# An antibody Fv against an archaeal DsrE family protein

Target sequence: MAEDVLIVLNDAPYGTEKSYNGLRLAITLQARSNSVKVFLMADSVSCGLPKQETPPGYYNIGEMLERVLAKGGRVAACGSCMKARGLTVEGLVKGIEQGSMALLSEWTEKCGKIHSF

Starting Fv: VH: QVQLVQSGGEVKKPGASVKVSCKASGYDSTLLGVSWVRQAPGQGLEWMGWINADIRITKYAQKVQGRVSMTIDTHTSTANMELRSLRSDDTAVYYCAKVQRDEDHGQYEVTMAVWGQGTTVTVSS VL: DVVMTQSPLSLPVTLGQPASISCRSSQSLLDFRGITFLSWFQQRPGQSPRRLIYKASNRASGVPDRFSGSGSGTDFTLKISRVEAEDVGVYYCMQALKYPVTFGGGTKVEIK

Computed backbone of the complex, before any changes:
């Protein structure tokens, strides 16, 4: 059965495997015909930076986010988290929305399953 | 130990397509990452691209971009590479190579630890 | 693209003697973590390539200890301490730090 799934990320990319595993779940859920929403909080807002480069064979968090968007997923980044880090949504990968606690609350209420990484 | 067994050699006319398969078998035969490399007669090795089915991402060398498709069926542990609009300079032995998992970081590295036996593709009129 | 230049192109060797193959990259293969993305492969006549060395100096499983790799940055060396008849073939270096993955032109080792 198709589900509407919320995935909340908290960790910076490449410092731990948490953001990778969260995005890997998102991609796998989309392959199983689920709807996915990804909310970037705290240090994970930097997952949305463009032009990330990793060695051949290694995962690339930016590319994984682009894949989620390309398959019809929604991605939002916490606005106050970005501001604290000198980032703006315009400086992130195209298609990422500016998020807020209000948006996160709405997604939390409407999604049937929620995972936090 | 894992083995990669490739499909048999093929002779094609210019403009045709070819699909080369690569099946993993043996211990730990899960195939989540495959790199494709070709070798023209008497020449060196040329990387064509790779696929990571775990995160569903492909990368192709510029020279074959637009003419190549790579897939992995993880259920059957079979990778496929299709090359379209064949030209005589596509004549080569085509190898698949399993991308090694980085034991320290749980990631894949394109170090090509295990190679298939090769598939000869000849393009002639 | 990262250009990989091997020398010599042909290396006639005497059985039992050492052999040395050089590989130079057009840019450093060292990443910010201290990992060097350089591998060495052997291709015996009529066979598919076989990995010998990865991360510049680590010997792959099942590779005899007469093979060793060294170097960092842009300059790398594969050494065979005592050449055996089975070591005939073409040797390739490969970088996997940047797309596209690129190989050296190859070094043909022959017994003279």

## The site

The site combines a helical face of the target (E17, Y20, R24, I27, T28, A31, E63, M64, R67) with a loop running from T54 to Y59. At the start, CDR-H2 lies mainly against the helices, while CDR-H3, CDR-L1 and CDR-L3 surround the loop. Binder residues are labelled heavy or light and numbered sequentially along each chain, not by an antibody scheme.

All structures and effects here are computed predictions, with no binding measurements behind them. Each trial is compared with the reference, the best design up to that point.

## Target E63, P56 and R24

Trial 1, heavy K59R, is predicted to be harmless, though no improvement. Lysine and arginine both form a salt bridge with target E63, so either positive group seems to suit this partner. The reference keeps lysine.

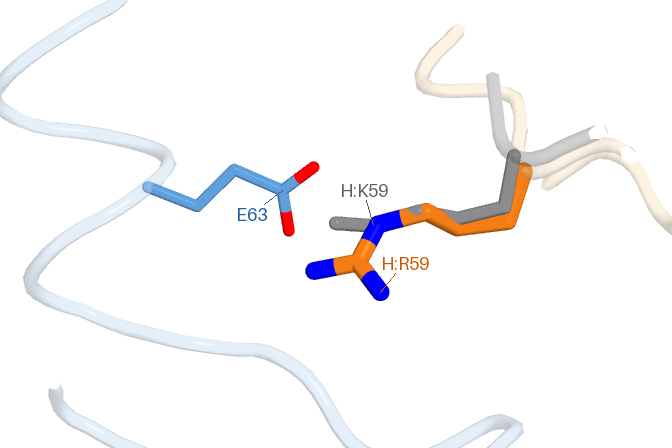
Heavy K59R beside target E63, with the old side chain gray, the new one orange and target residues blue. Dashes in these pictures mark polar contacts in a single prediction; only those that persist from model to model count as bonds in the text.

In trial 2, heavy T58S/V110M outperforms the reference in silico and replaces it. Heavy 58 has no steady target contact as either residue. Heavy M110 rests on target P56 as valine did, and its longer, flexible side chain may fit the proline ring better. Heavy I57 also gains packing on target M64, and light R33 a hydrogen bond to target Y58. Neither substitution can be credited separately.

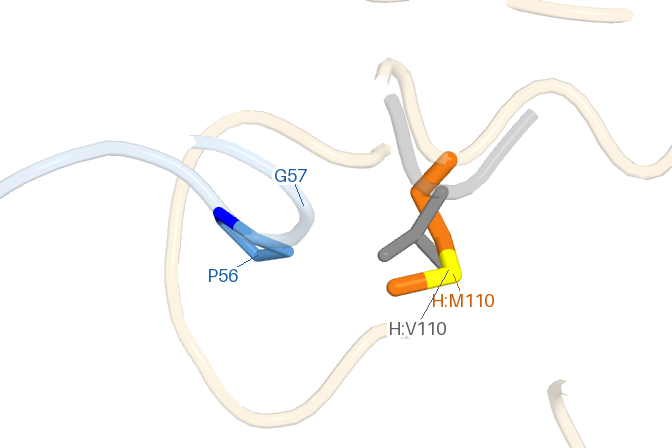
Heavy V110M with target P56 and G57.

Trial 3 combines heavy E109L with light K98R, scores level with the reference and is not kept. Heavy 109 loses its packing on target Y58, while light 98, which only grazed target P56, now forms a salt bridge with target E53. The loss and gain may cancel, or neither may matter much.

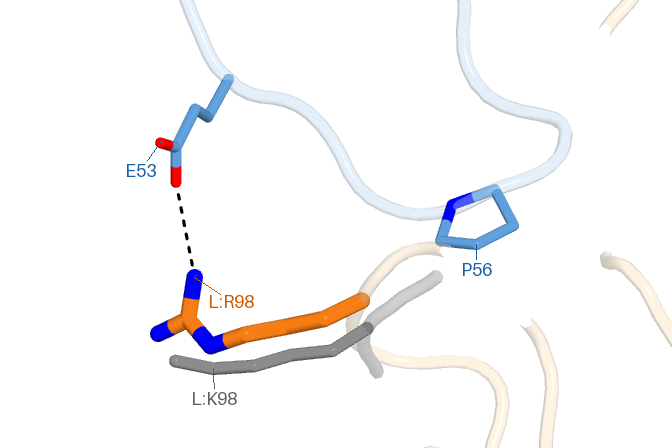
Light K98R with target E53 and P56.

Heavy D54E, in trial 4, makes no appreciable difference in silico and is set aside. The longer acid preserves the salt bridge with target R24, suggesting that charge matters more here than reach. Elsewhere, heavy G106 gains a backbone hydrogen bond to target E17, and light R33 loses its hydrogen bond to target Y58.

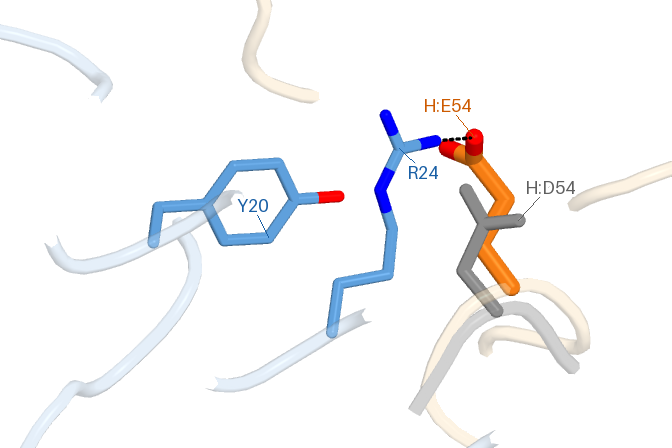
Heavy D54E with target Y20 and R24.

## Target Y58, G57 and the neighboring helices

Trial 5, heavy T30D/D54E/Q107H with light L97D, is superior by the score and becomes the reference. Heavy E54 packs against target R24 as well as pairing with its charge, and heavy H107 lies against target Y58 and Y59 as glutamine did. Heavy 30 stays clear of the target, and light 97 still only brushes target P55 and P56.

Other contacts shift: light D31 picks up target P55, light F32 target Y14, and heavy R56 target R67. Meanwhile target Y58 loses its hydrogen bonds with heavy Y108 and light R33, and its packing with heavy E109. Since heavy D54E alone was neutral, the gain probably involves the other substitutions, but none is isolated.

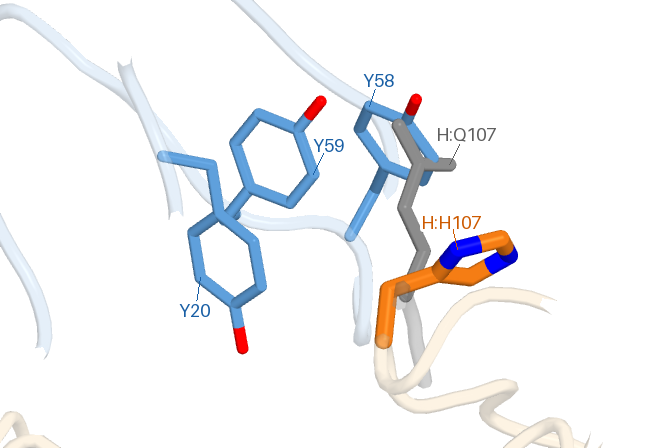
Heavy Q107H with target Y20, Y58 and Y59.

Heavy W50F/R56M/I57V/G106L, trial 6, underperforms in silico and is dropped. Heavy F50 still covers target G57. Heavy M56 keeps arginine's contacts with target A31 and R67 while removing a positive charge close to the latter. However, the shorter heavy V57 scarcely reaches target E63, and heavy L106 packs on target E17 in place of glycine's backbone hydrogen bond to target Y20. These losses may outweigh any relief of repulsion.

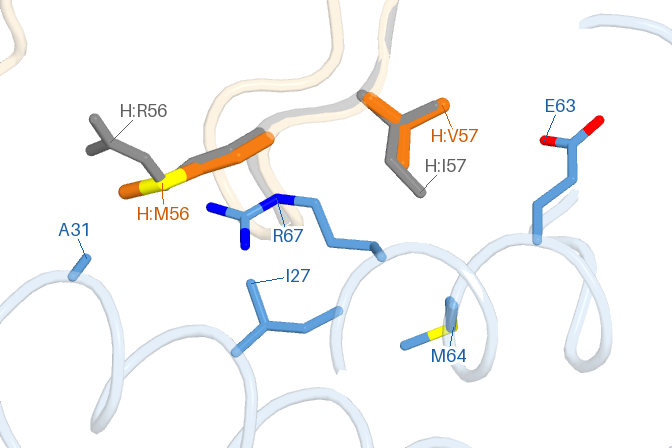
Heavy R56M/I57V with target I27, A31, E63, M64 and R67.

In trial 7, light R33S is predicted to be harmful, so arginine stays. Its long side chain lies against target Y58, whereas serine makes no steady contact. Light F32 also loses target Y14, and heavy H107 loses target Y59. New packing by light F37 on target Y58 and heavy I57 on target R67 apparently fails to compensate, suggesting that the tyrosine ring favors a long neighbor at light 33.

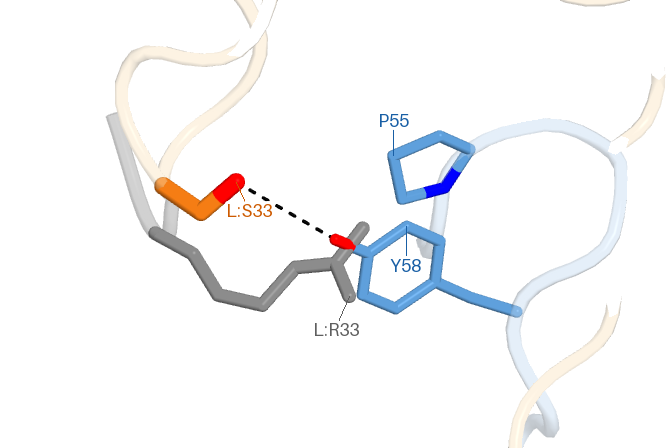
Light R33S with target P55 and Y58.

Trial 8, heavy G33F/G106Y/M110V with light D97L, is far inferior by the score and is discarded. Heavy F33 reaches target G57, which glycine did not, but heavy Y108 loses both its packing and its backbone hydrogen bond there, perhaps through crowding. Heavy Y106 gives up the hydrogen bond to target Y20 for glancing contact with target E17 and Y59. The reversions at heavy 110 and light 97 leave their own contacts much the same. Both bulky replacements of heavy G106 lose the same bond, though neither is tested alone.

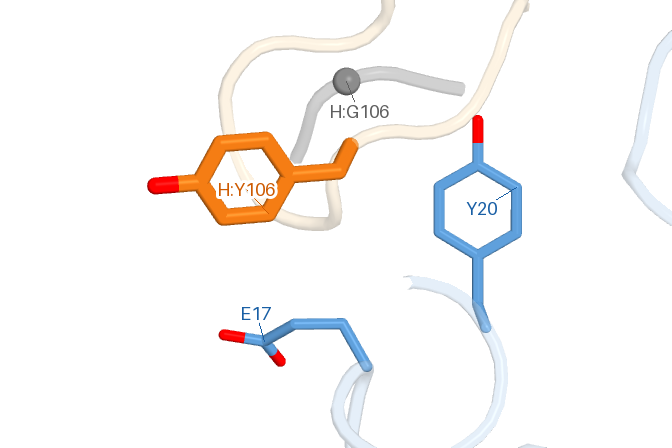
Heavy G106Y with target E17 and Y20.

## Around target P55 and P56

Light A96F underperforms in silico in trial 9 and is not retained. Despite its size, phenylalanine touches target P55 and P56 as faintly as alanine does. The ring may instead disturb CDR-L1: light D31 and F32 both lose target P55, and light F32 loses target Y14. Light F37 takes up packing on target P55 and light Y99 bonds to the target G57 backbone, apparently without making up the difference.

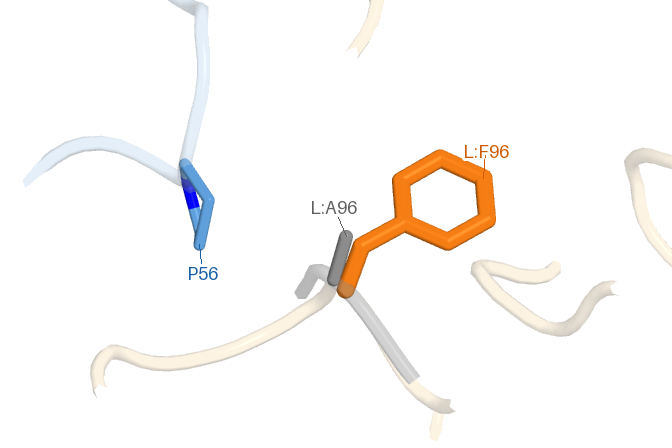
Light A96F beside target P56.

For trial 10, heavy K59Y/R101D/M110Y with light K98L, the predicted harm is large, and the reference stands. Heavy Y59 hydrogen-bonds to target E63 and packs on it, but cannot supply the salt bridge. Heavy D101 removes a like charge near target R24 without gaining a steady contact. Heavy Y110 spreads over target P56 and G57, light 98 remains marginal, and heavy H107 loses target Y59. The missing charge pair and a rigid ring against the loop are both plausible causes.

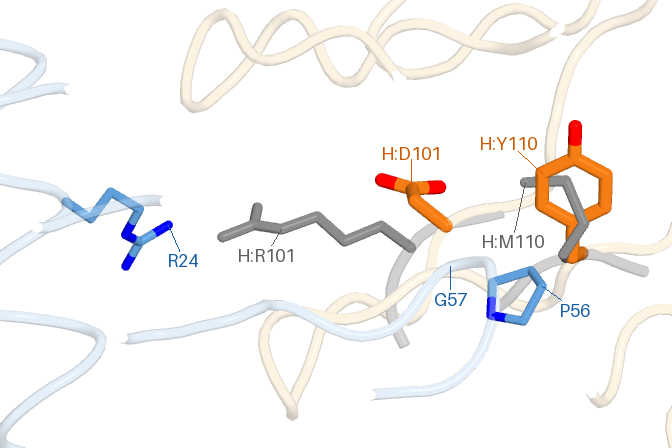
Heavy M110Y/R101D with target R24, P56 and G57.

Trial 11, light F32L/A96G, is inferior by the score and goes no further. The ring of light F32 contacts target Y14, P55 and Y58, while leucine holds none of them. Light G96 barely reaches target P56 and no longer brushes target P55, which light D31 also loses. Aromatic packing at light 32 is the likeliest missing ingredient, although glycine could also loosen CDR-L3.

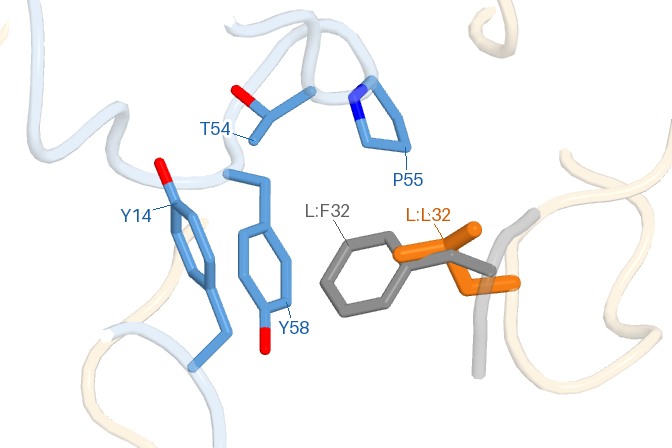
Light F32L with target Y14, T54, P55 and Y58.

In trial 12, heavy V99L is predicted to be helpful and gives the new reference. Neither valine nor leucine steadily touches the target. Light Y99 gains packing on target P55, while packing is lost between heavy E54 and target R24, heavy H107 and target Y59, and light F32 and target Y14. The contacts do not explain the gain; leucine may support CDR-H3 from within the antibody.

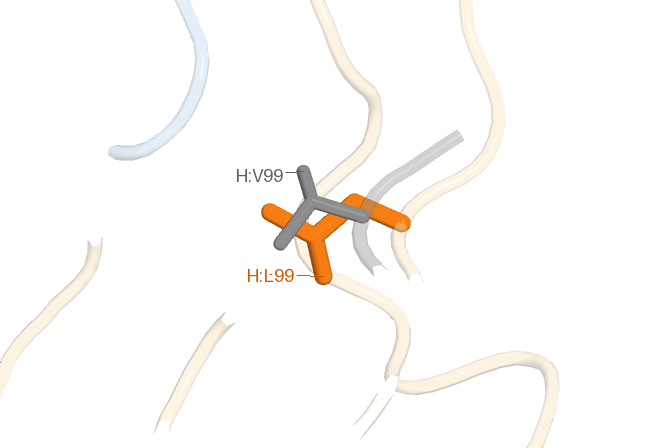
Heavy V99L, with no target residue close enough to be drawn.

Light D31G, trial 13, underperforms in silico, so aspartate remains. Glycine has no side chain to rest on target P55 and may make CDR-L1 more flexible. Light R33 leaves target Y58 and hydrogen-bonds to the backbone of target Y14, while light F37 replaces light Y99 against target P55. The aspartate may therefore help position its loop as well as touch the target.

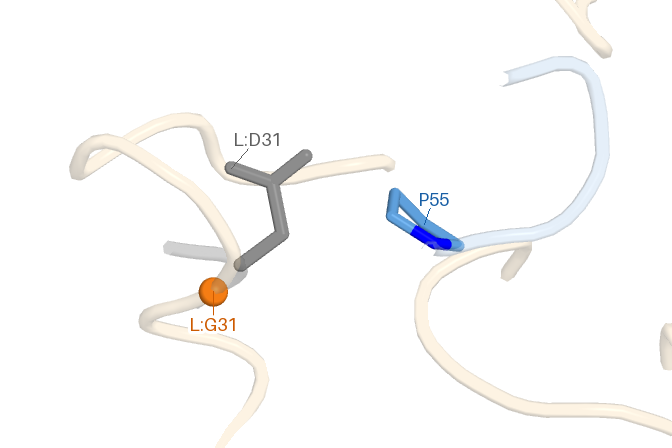
Light D31G beside target P55.

Trial 14, heavy R56W/H105V with light D97L/Y99L, is far inferior by the score and is not adopted. In the reference, heavy R56 contacts target A31 and R67, heavy H105 packs on target E17, and light Y99 covers target P55 and P56, which light D97 only skims. The variant cannot be placed on the target with confidence, so its contacts are unknown and no single substitution can be blamed.

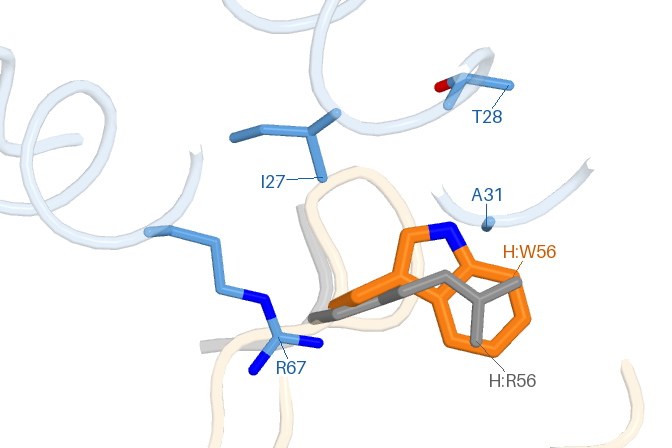
Heavy R56W with target I27, T28, A31 and R67.

## The full interface

The best design is that of trial 12, carrying heavy T30D/D54E/T58S/V99L/Q107H/V110M and light L97D. It far outperforms the starting Fv in silico, and its predicted interface is moderately confident.

Final Fv: VH: QVQLVQSGGEVKKPGASVKVSCKASGYDSDLLGVSWVRQAPGQGLEWMGWINAEIRISKYAQKVQGRVSMTIDTHTSTANMELRSLRSDDTAVYYCAKLQRDEDHGHYEMTMAVWGQGTTVTVSS VL: DVVMTQSPLSLPVTLGQPASISCRSSQSLLDFRGITFLSWFQQRPGQSPRRLIYKASNRASGVPDRFSGSGSGTDFTLKISRVEAEDVGVYYCMQADKYPVTFGGGTKVEIK

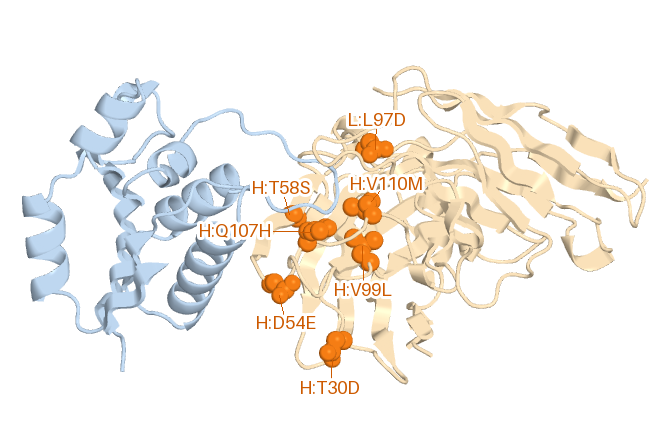
The final complex, with the target pale blue, the binder pale orange and side chains that differ from the start as orange spheres.

On the helices, the predictions favor complementary charges: aspartate or glutamate at heavy 54 for target R24, and lysine or arginine at heavy 59 for target E63. Heavy I55, R56 and I57 supply packing across target A31, M64 and R67, and glycine at heavy 106 keeps a backbone hydrogen bond to target Y20.

On the loop, they favor close packing. Light D31 meets target P55, an aromatic at light 32 and a long side chain at light 33 meet target Y58, and light Y99 and V101 join heavy M110 around the prolines. Heavy W50 and Y108 cover target G57, with heavy H107 against target Y58. Away from the target, leucine is preferred to valine at heavy 99.

The predictions argue against shortening light 31 or 33 and against phenylalanine at light 96. Evidence from combined substitutions also cautions, less firmly, against losing the ring at light 32 or the charge at heavy 59, and against bulk at heavy 33 or 106. Removing the like charges near target R24 and R67 does not rescue the variants in which it is tried.